# Minibinder mutations against a putative histidinol-phosphate aminotransferase

The target is putative histidinol-phosphate aminotransferase 1 (imidazole acetol-phosphate transaminase 1) from Acetoanaerobium.

Target sequence: MMSNILKLDANERAKGYEAEIIASIIQKSVFSKVSINRYPDAKAIKLRKAYSKYSKIPYENLIAGNGSDELIDLAFSVFAQSKTVVCFDPDFSMYEVYSKKYNASLIKVKTMKLEDLINAARINMASVIVFSNPNNPTGKGFLKSDVEQLIKTFWGTVIVDEAYMDFYNQSVSDLISKYDNLVITKTCSKALGLAGIRVGFLGSESNNIDKIEQVRSPYNVNSLTQNIATEILSYPKLIAKYIKEVKCSRDDLYYKLIAELNDEIQIYESSANFIYMKTKYSADIYEYLLEKGILIRSFEDGIRITVGNIEDNVKLVSELKRAISLAKEERRGYQNERAV

Starting minibinder: DEDEYEEIDKEILKDYLEFLIRHLKSAKEDLEEALKEGNPKKITAKQVEFTFRRFEYFIEFVNDYGDDDNEDKIEKVIILFIEVFIIILKLLN

Computed backbone of the complex, before any changes:
């Protein structure tokens, strides 16, 4: 049986809520408040009002779902069916899955420049631009003003996936009433530490909300999730604390990586809760770290590592340094053997 | 309940301050090692920026959520920030 795996692969929050805090939340939100023999509120009104206070998005402009994944799926079903979609390369892998699901053509843009997204959309007669901000997996953050310019000038639907925006400060959510082609998605999985209860939100103007409501499954968000998430959202100090801790640990991890490995691997600055590194040794690093009980995310040309707590980050930097050294040493030894 | 809500707020602040104390002590140790080695290349403009940003986050949090019960921990964090900034200044000189 494998020992404890340090999970740094899915951008989950490294530390759960303290037991006393969770016990209080359950007592207030679940005991005597949930009848599991009854269907939940189909519109999740209390939950949407709670998120409205947190996000500053009017609750009439919100739809709740089972993580942002369900809501991106719904947005694709409404706006992308049999259409052309443009996104970045790399970007969130599920955009390709949803494009296939709805028979959409997906065009990927490698430059990480917003102007190249709209240029590709124009050339290919795209109906939808979708992208993550901050970008998953690179962590690149786009400025609100640049995103607004794209929304303003694109004739089709712009889906801005803001799953990591709580770690940044460039949200376009206050533009929902200004632009009728803007759809945003939010999640409680990352910054709010609620990945295990599956809750997210779609934000848009009222006509788009009506279109998506026509295809949303009734009762999609269960009563436990609605009540627990509503209660946690009533503690803005708790949410603010966790966001600040992650930002602090991200900056600390980035510093440690730069200090130890800047000459050995290309390290990307991040506006999210993870750090991306470009490397040709991604498979070797993944296998070595897993052997040491550390699970990260591997890509063809890079790795993405979730920000952990300080002790885990120190262990990660040490093992990553060794993994890179071993990968380089193995290639040098292999070349020497061939020369003989 | 107002009393229960206030108690949770105090625990949130206490936990954040303890988090900062651990991270600042770790950063201080890294910087002291760099100073002993005479290796200013390990200090980047980003390290200075991150330290200042962390200080800004701390000030914002204390202004928004501070209380009298945690004054000793707040003072300890301030002292640690001062010590870290002094080491950074020595390394940049």
């Amino acid at each position: 049986m494998m020992s404890n795996i340090l999970k740094l692969d899915a951008n989950e929050r490294a530390k759960g809520y303290e037991a006393e805090i969770i016990a209080s939340i359950i007592q207030k939100s679940v005991f005597s408040k949930v009848s599991i023999n009854r269907y939940p509120d189909a519109k999740a009104i209390k939950l949407r009002k709670a998120y409205s206070k947190y996000s500053k998005i009017p609750y009439e402009n919100l739809i709740a779902g089972n993580g942002s994944d369900e809501l991106i799926d719904l947005a694709f079903s409404v706006f992308a069916q049999s259409k052309t979609v443009v996104c970045f390369d790399p970007d969130f892998s599920m955009y390709e899955v949803y494009s296939k699901k709805y028979n959409a053509s997906l065009i990927k843009v490698k430059t990480m420049k917003l102007e190249d997204l709209i240029n590709a959309a124009r050339i290919n007669m795209a109906s939808v631009i979708v992208f993550s901000n901050p970008n998953n997996p690179t962590g690149k953050g786009f400025l609100k003003s640049d995103v607004e310019q794209l929304i303003k000038t694109f004739w089709g639907t712009v889906i801005v996936d803001e799953a990591y925006m709580d770690f940044y400060n460039q949200s376009v959510s206050d533009l929902i009433s200004k632009y009728d082609n803007l759809v945003i998605t939010k999640t409680c999985s990352k910054a709010l530490g609620l990945a295990g209860i599956r809750v997210g939100f779609l934000g848009s103007e009222s006509n788009n909300i009506d279109k998506i409501e026509q295809v949303r499954s009734p009762y999609n968000v269960n009563s436990l999730t609605q009540n627990i998430a509503t209660e946690i959202l009533s503690y803005p100090k708790l949410i603010a604390k966790y966001i600040k801790e992650v930002k602090c640990s991200r900056d600390d991890l980035y510093y440690k990586l730069i200090a130890e490995l800047n000459d050995e691997i290309q390290i990307y600055e991040s506006s999210a809760n993870f750090i991306y590194m470009k490397t040709k040794y991604s498979a070797d690093i993944y296998e070595y770290l897993l052997e040491k009980g550390i699970l990260i995310r591997s890509f063809e040309d890079g790795i993405r590592i979730t920000v952990g707590n300080i002790e885990d980050n120190v262990k990660l930097v040490s093992e990553l340094k060794r993994a890179i050294s071993l990968a380089k040493e193995e290639r040098r030894g292999y070349q020497n053997e061939r020369a003989v | 309940d107002e009393d229960e809500y206030e108690e949770i707020d105090k625990e949130i602040l206490k936990d954040y301050l303890e988090f900062l104390i651990r991270h600042l002590k770790s950063a201080k140790e890294d910087l002291e090692e760099a100073l002993k080695e005479g290796n200013p290349k390990k200090i980047t403009a980003k390290q200075v920026e991150f330290t200042f940003r962390r200080f800004e986050y701390f000030i914002e949090f204390v202004n928004d959520y501070g209380d009298d019960d945690n004054e000793d921990k707040i003072e300890k964090v301030i002292i640690l920030f001062i010590e870290v900034f002094i080491i950074i200044l020595k390394l940049l000189n």

All structures and mutation effects described here come from computation, and none has been measured in an experiment.

## 1. F19R

F19R, in the binder's first helix, is predicted to be damaging. In the starting design, F19 rests against target E245 and C248. The arginine variant has no reliable modelled pose, so its contacts are unknown. Although arginine could in principle pair with E245, this spot probably suits a hydrophobic ring better than a flexible, charged chain. The starting design remains the running best.

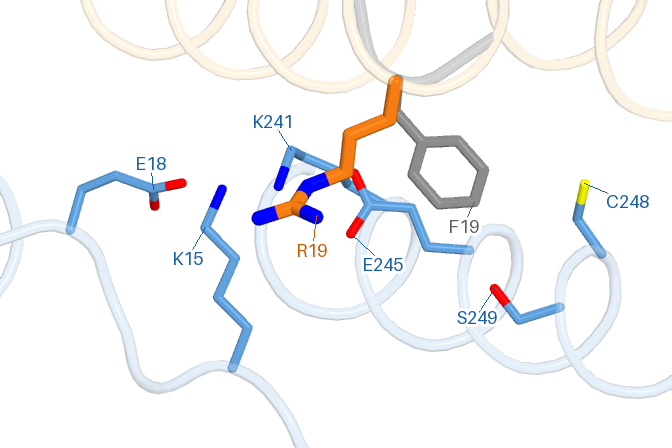
F19R, with the variant laid onto the earlier design's pose, showing the old side chain in gray, the new one in orange and target K15, E18, K241, E245, C248 and S249 in blue. Dashes in these pictures mark polar contacts in a single prediction; only those that persist from model to model count as bonds in the text.

## 2. E33K

With E33K, further along the first helix, computed binding goes up sharply. E33 has no consistent contact with the target, whereas K33 forms a salt bridge with target E260. Reversing the charge likely turns an unfavorable neighbor of that glutamate into a partner. Nearby, binder S26 gains a hydrogen bond to target K256 and packs against I310, so a small change in seating may contribute. E33K is carried forward.

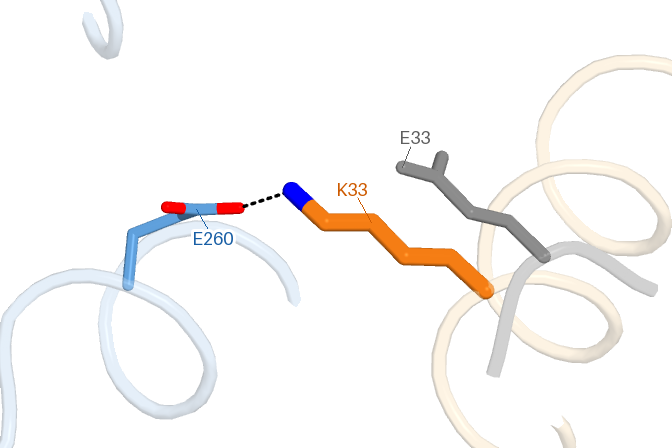
E33K beside target E260.

## 3. E11M

The modelled interface improves with E11M, also in the first helix. The glutamate makes no lasting contact, but methionine reaches target I21. A flexible, nonpolar side chain is a natural match for isoleucine and plausibly extends the hydrophobic contact area. Binder D15 also gains a salt bridge to target K15, while binder E4 and D9 lose some packing. The running best now carries E11M and E33K.

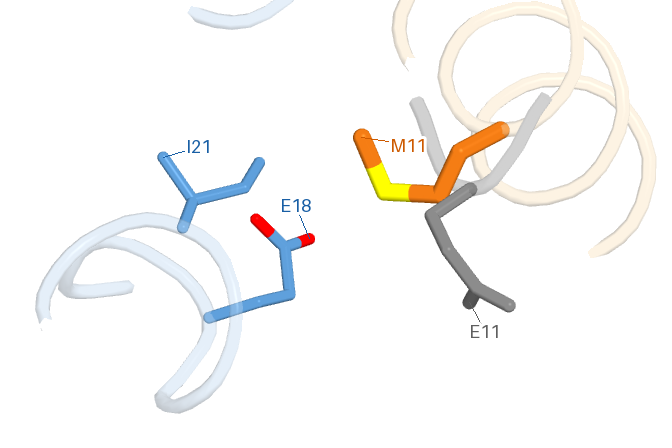
E11M with target E18 and I21.

## 4. D15S

D15S, a turn further along the same helix, is predicted to be severely damaging. In the running best, binder D15 forms salt bridges with target K15 and K241, despite lying near the acidic E18 and E245. The serine variant cannot be placed on the target with confidence. Losing the attraction to the lysines may cost more than relieving the repulsion gains, but there is no dependable structure to confirm this. D15 stays.

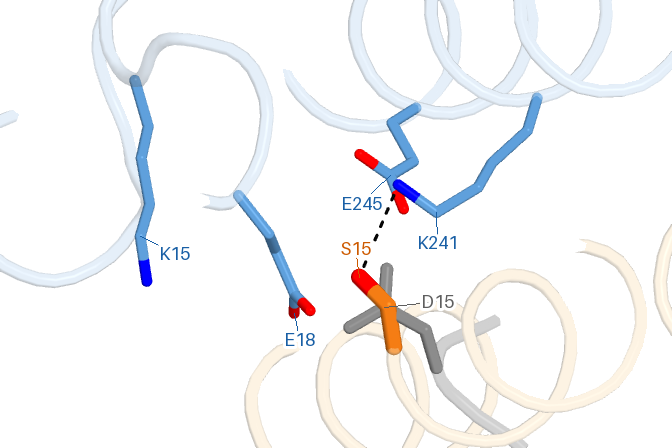
D15S among target K15, E18, K241 and E245.

## 5. F50I

Computed binding falls steeply with F50I, in the binder's second helix. F50 lies against target D251, Y254 and Y255, and isoleucine retains only the D251 contact. Binder H23 also loses touch with target C248. Isoleucine is hydrophobic too, but its shorter, branched shape apparently cannot cover the tyrosines as a broad ring does. The mutation is dropped.

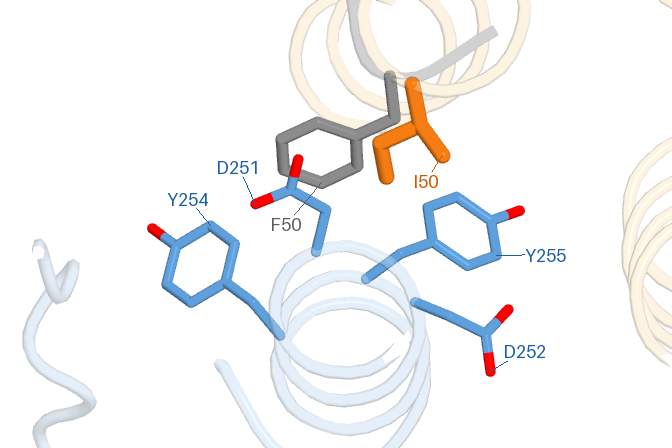
F50I with target D251, D252, Y254 and Y255.

## 6. D15S and N39K

When D15S is combined with N39K, in a binder loop, the modelled interface deteriorates. S15 hydrogen-bonds to target E18 and K241 in place of the aspartate's salt bridges. At position 39, the asparagine's hydrogen bond to target Y255 gives way to one from lysine to the backbone of A259. D15S is the likelier cause of the decline, given its effect alone, although this pair does not isolate it. Neither mutation is kept.

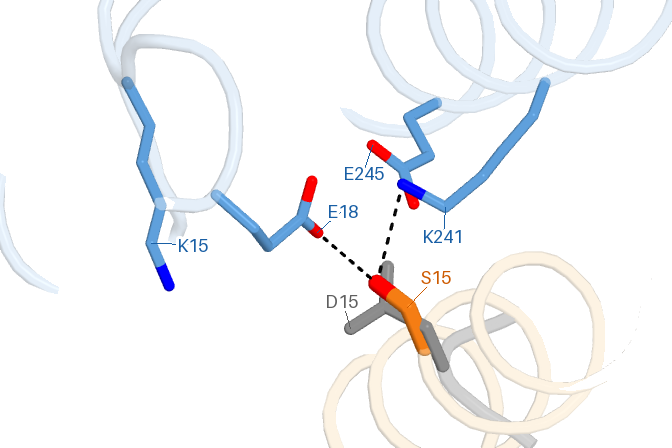
D15S in the double variant, with target K15, E18, K241 and E245.

## 7. N39K

On its own, N39K is predicted to be tolerated, with essentially no change from the running best. The hydrogen bond again moves from target Y255 to the A259 backbone, apparently an even exchange. This supports attributing the previous variant's decline to D15S. The running best keeps N39.

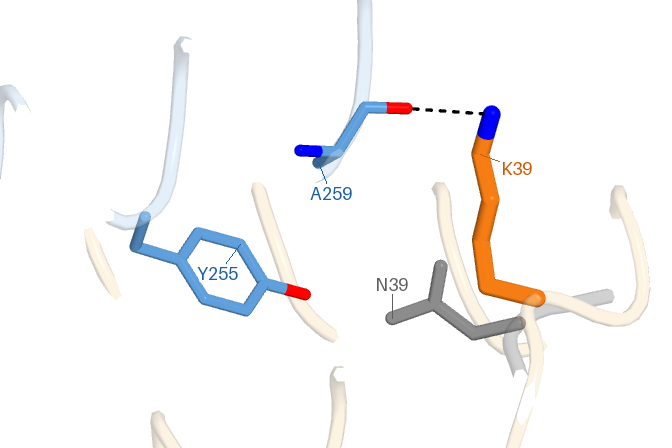
N39K with target Y255 and A259.

## 8. Y5R and Y57D

Y5R in the first helix and Y57D in the second are together predicted to be advantageous. Y5 simply packs against target Y235. R5 preserves that contact and adds a salt bridge to E231 and hydrogen bonds to S234, including its backbone, though it sits near the positive K28. Arginine seems well suited here, offering a long stem for packing and a charged tip for polar partners.

D57 keeps the tyrosine's contact with target K244 but gives up the packing on C248 and the hydrogen bond to K247. Binder R54 now packs against both of those residues. Binder D15 loses its salt bridges, so these alone may not explain the earlier preference for aspartate. Neither mutation is tested separately, so the gain belongs to the pair, and both join the running best.

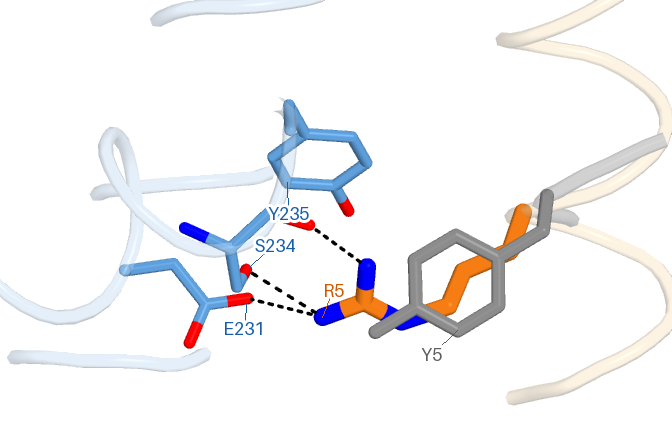
Y5R with target E231, S234 and Y235.

## 9. D64S

Computed binding holds level with D64S, near the end of the second helix. D64 only grazes target K237, while S64 hydrogen-bonds to it through the binder's backbone. That bond needs no particular side chain, which suggests that the side chain here contributes little. The mutation is not adopted.

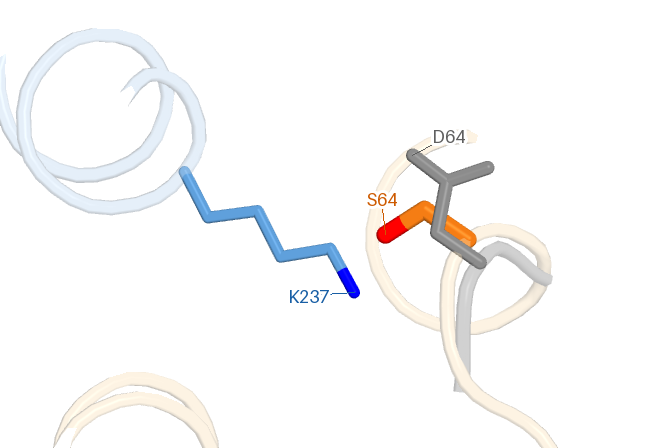
D64S beside target K237.

## 10. F50I

Introduced into the current running best, F50I makes the modelled interface deteriorate. This time isoleucine reaches target Y255 as well as D251, but it still misses Y254, which phenylalanine covers. Binder D9 gains a salt bridge to target K237 without making up the difference. Incomplete coverage of the tyrosines is again the likely problem, and F50 stays.

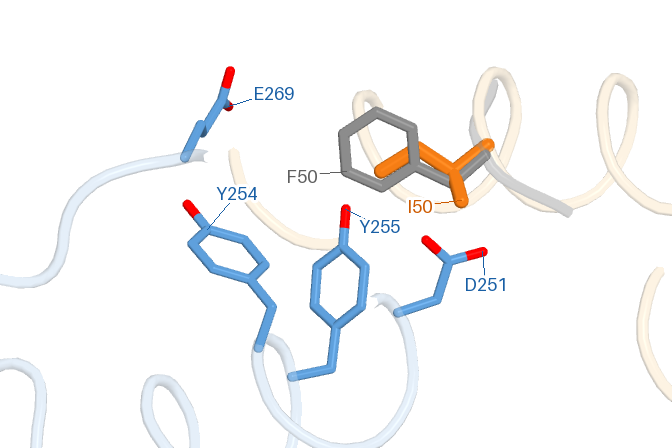
F50I with target D251, Y254, Y255 and E269.

## 11. Y16L

Y16L, in the first helix, brings a large drop in computed binding. Y16 packs across target K241, K244 and E245, whereas leucine no longer reaches K244. The salt bridge from binder R5 to target E231 also disappears. These target side chains have charged tips but hydrocarbon stems, which a flat ring probably spans better than leucine can. Y16 is retained.

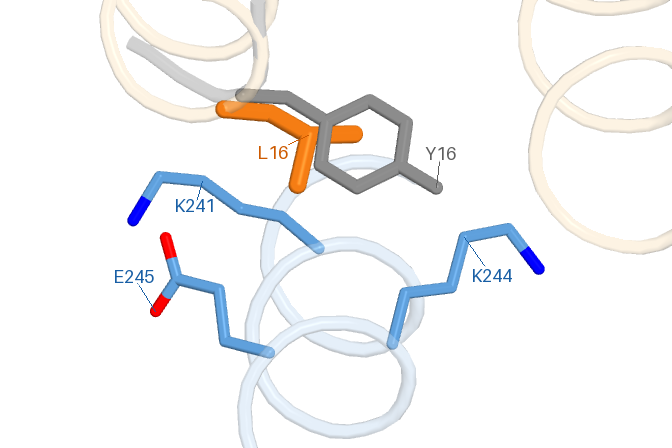
Y16L against target K241, K244 and E245.

## 12. E60W

The second-helix mutation E60W is predicted to be damaging. E60 forms a salt bridge with target K244, and tryptophan replaces it with packing alone. Binder R5 again loses its bridge to target E231. With binder Y16, D57 and F61 already packed around K244, a complementary charge seems more useful than another ring. The running best is unchanged.

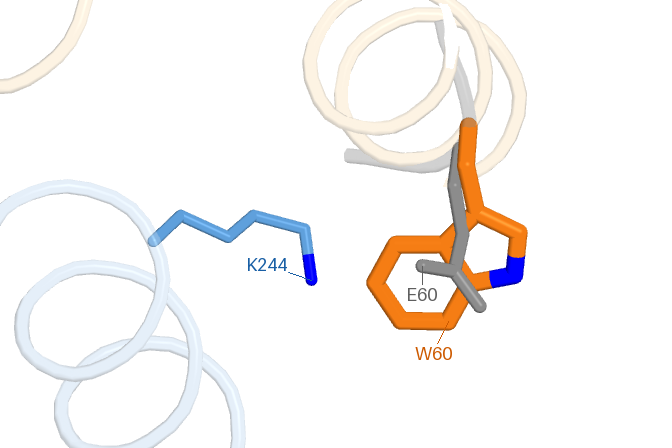
E60W beside target K244.

## 13. R22I and F50I

Computed binding goes down when R22I, in the first helix, accompanies F50I. Position 22 makes only marginal contact with target I310 as either arginine or isoleucine. I50 touches target D251 but loses both Y254 and Y255. The result resembles that of F50I alone, and the separate effect of R22I is unknown. Both mutations are dropped.

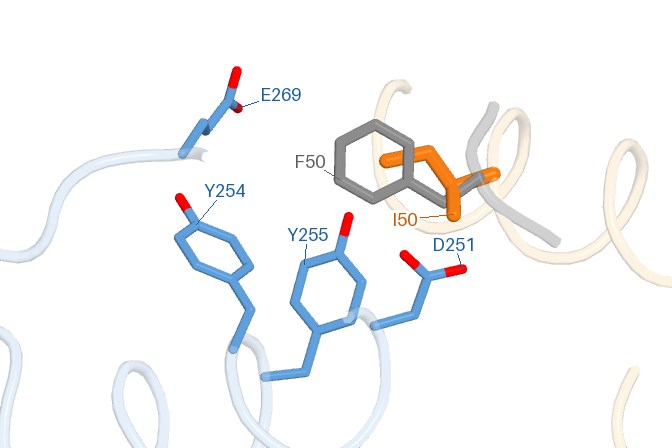
F50I in the double variant, with target D251, Y254, Y255 and E269.

## 14. E4Q

E4Q, near the binder's N-terminus, leaves the modelled interface about as good as before. Glutamine keeps the hydrogen bond to target S24 but gives up the salt bridge to K28, which suggests that this peripheral charge pair adds little. The running best keeps E4.

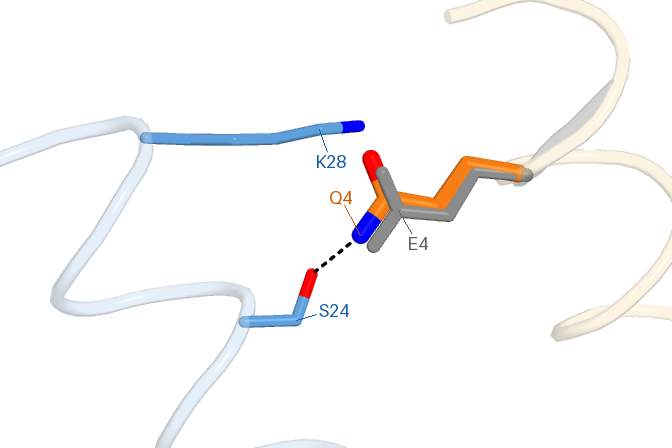
E4Q with target S24 and K28.

## The final design and what the predictions favor

The best design overall is variant 8, carrying Y5R, E11M, E33K and Y57D. Its interface is modelled with confidence, and its predicted binding is far better than that of the starting design.

Final sequence: DEDEREEIDKMILKDYLEFLIRHLKSAKEDLEKALKEGNPKKITAKQVEFTFRRFEDFIEFVNDYGDDDNEDKIEKVIILFIEVFIIILKLLN

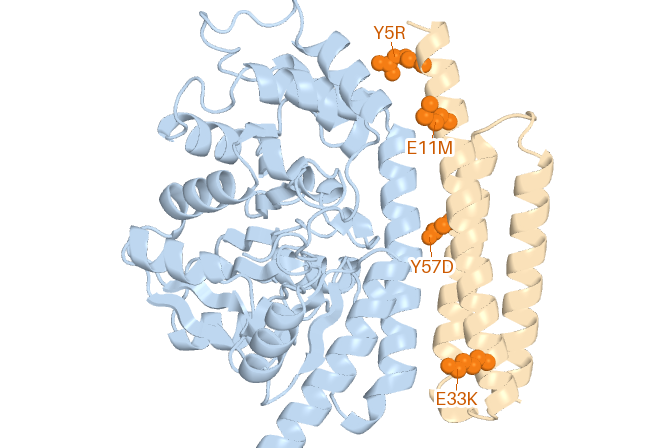
The whole final complex, with the target in pale blue, the binder in pale orange and side chains that differ from the start as orange spheres.

The predictions favor aromatic side chains along the target helix running from K237 to K256. Binder Y16 spans target K241, K244 and E245, F19 covers E245 and C248, and F50 lies against D251, Y254 and Y255. Binder I12 and F61 add packing around target K241, though neither is tested by mutation.

Around this core, the models favor glutamate at binder position 60 for target K244, and aspartate over serine at 15. Lysine at 33, near target E260, and methionine at 11, near I21, each improve computed binding, although neither contact persists in the final model. Arginine at 5, facing target E231, S234 and Y235, is supported only together with aspartate at 57. Binder positions 4, 39 and 64 accept the polar substitutions tried, without predicted gain.

The predictions argue against shrinking the rings at 16 and 50 to aliphatic side chains, putting arginine at 19, or trading the acids at 15 and 60 for serine and tryptophan, respectively.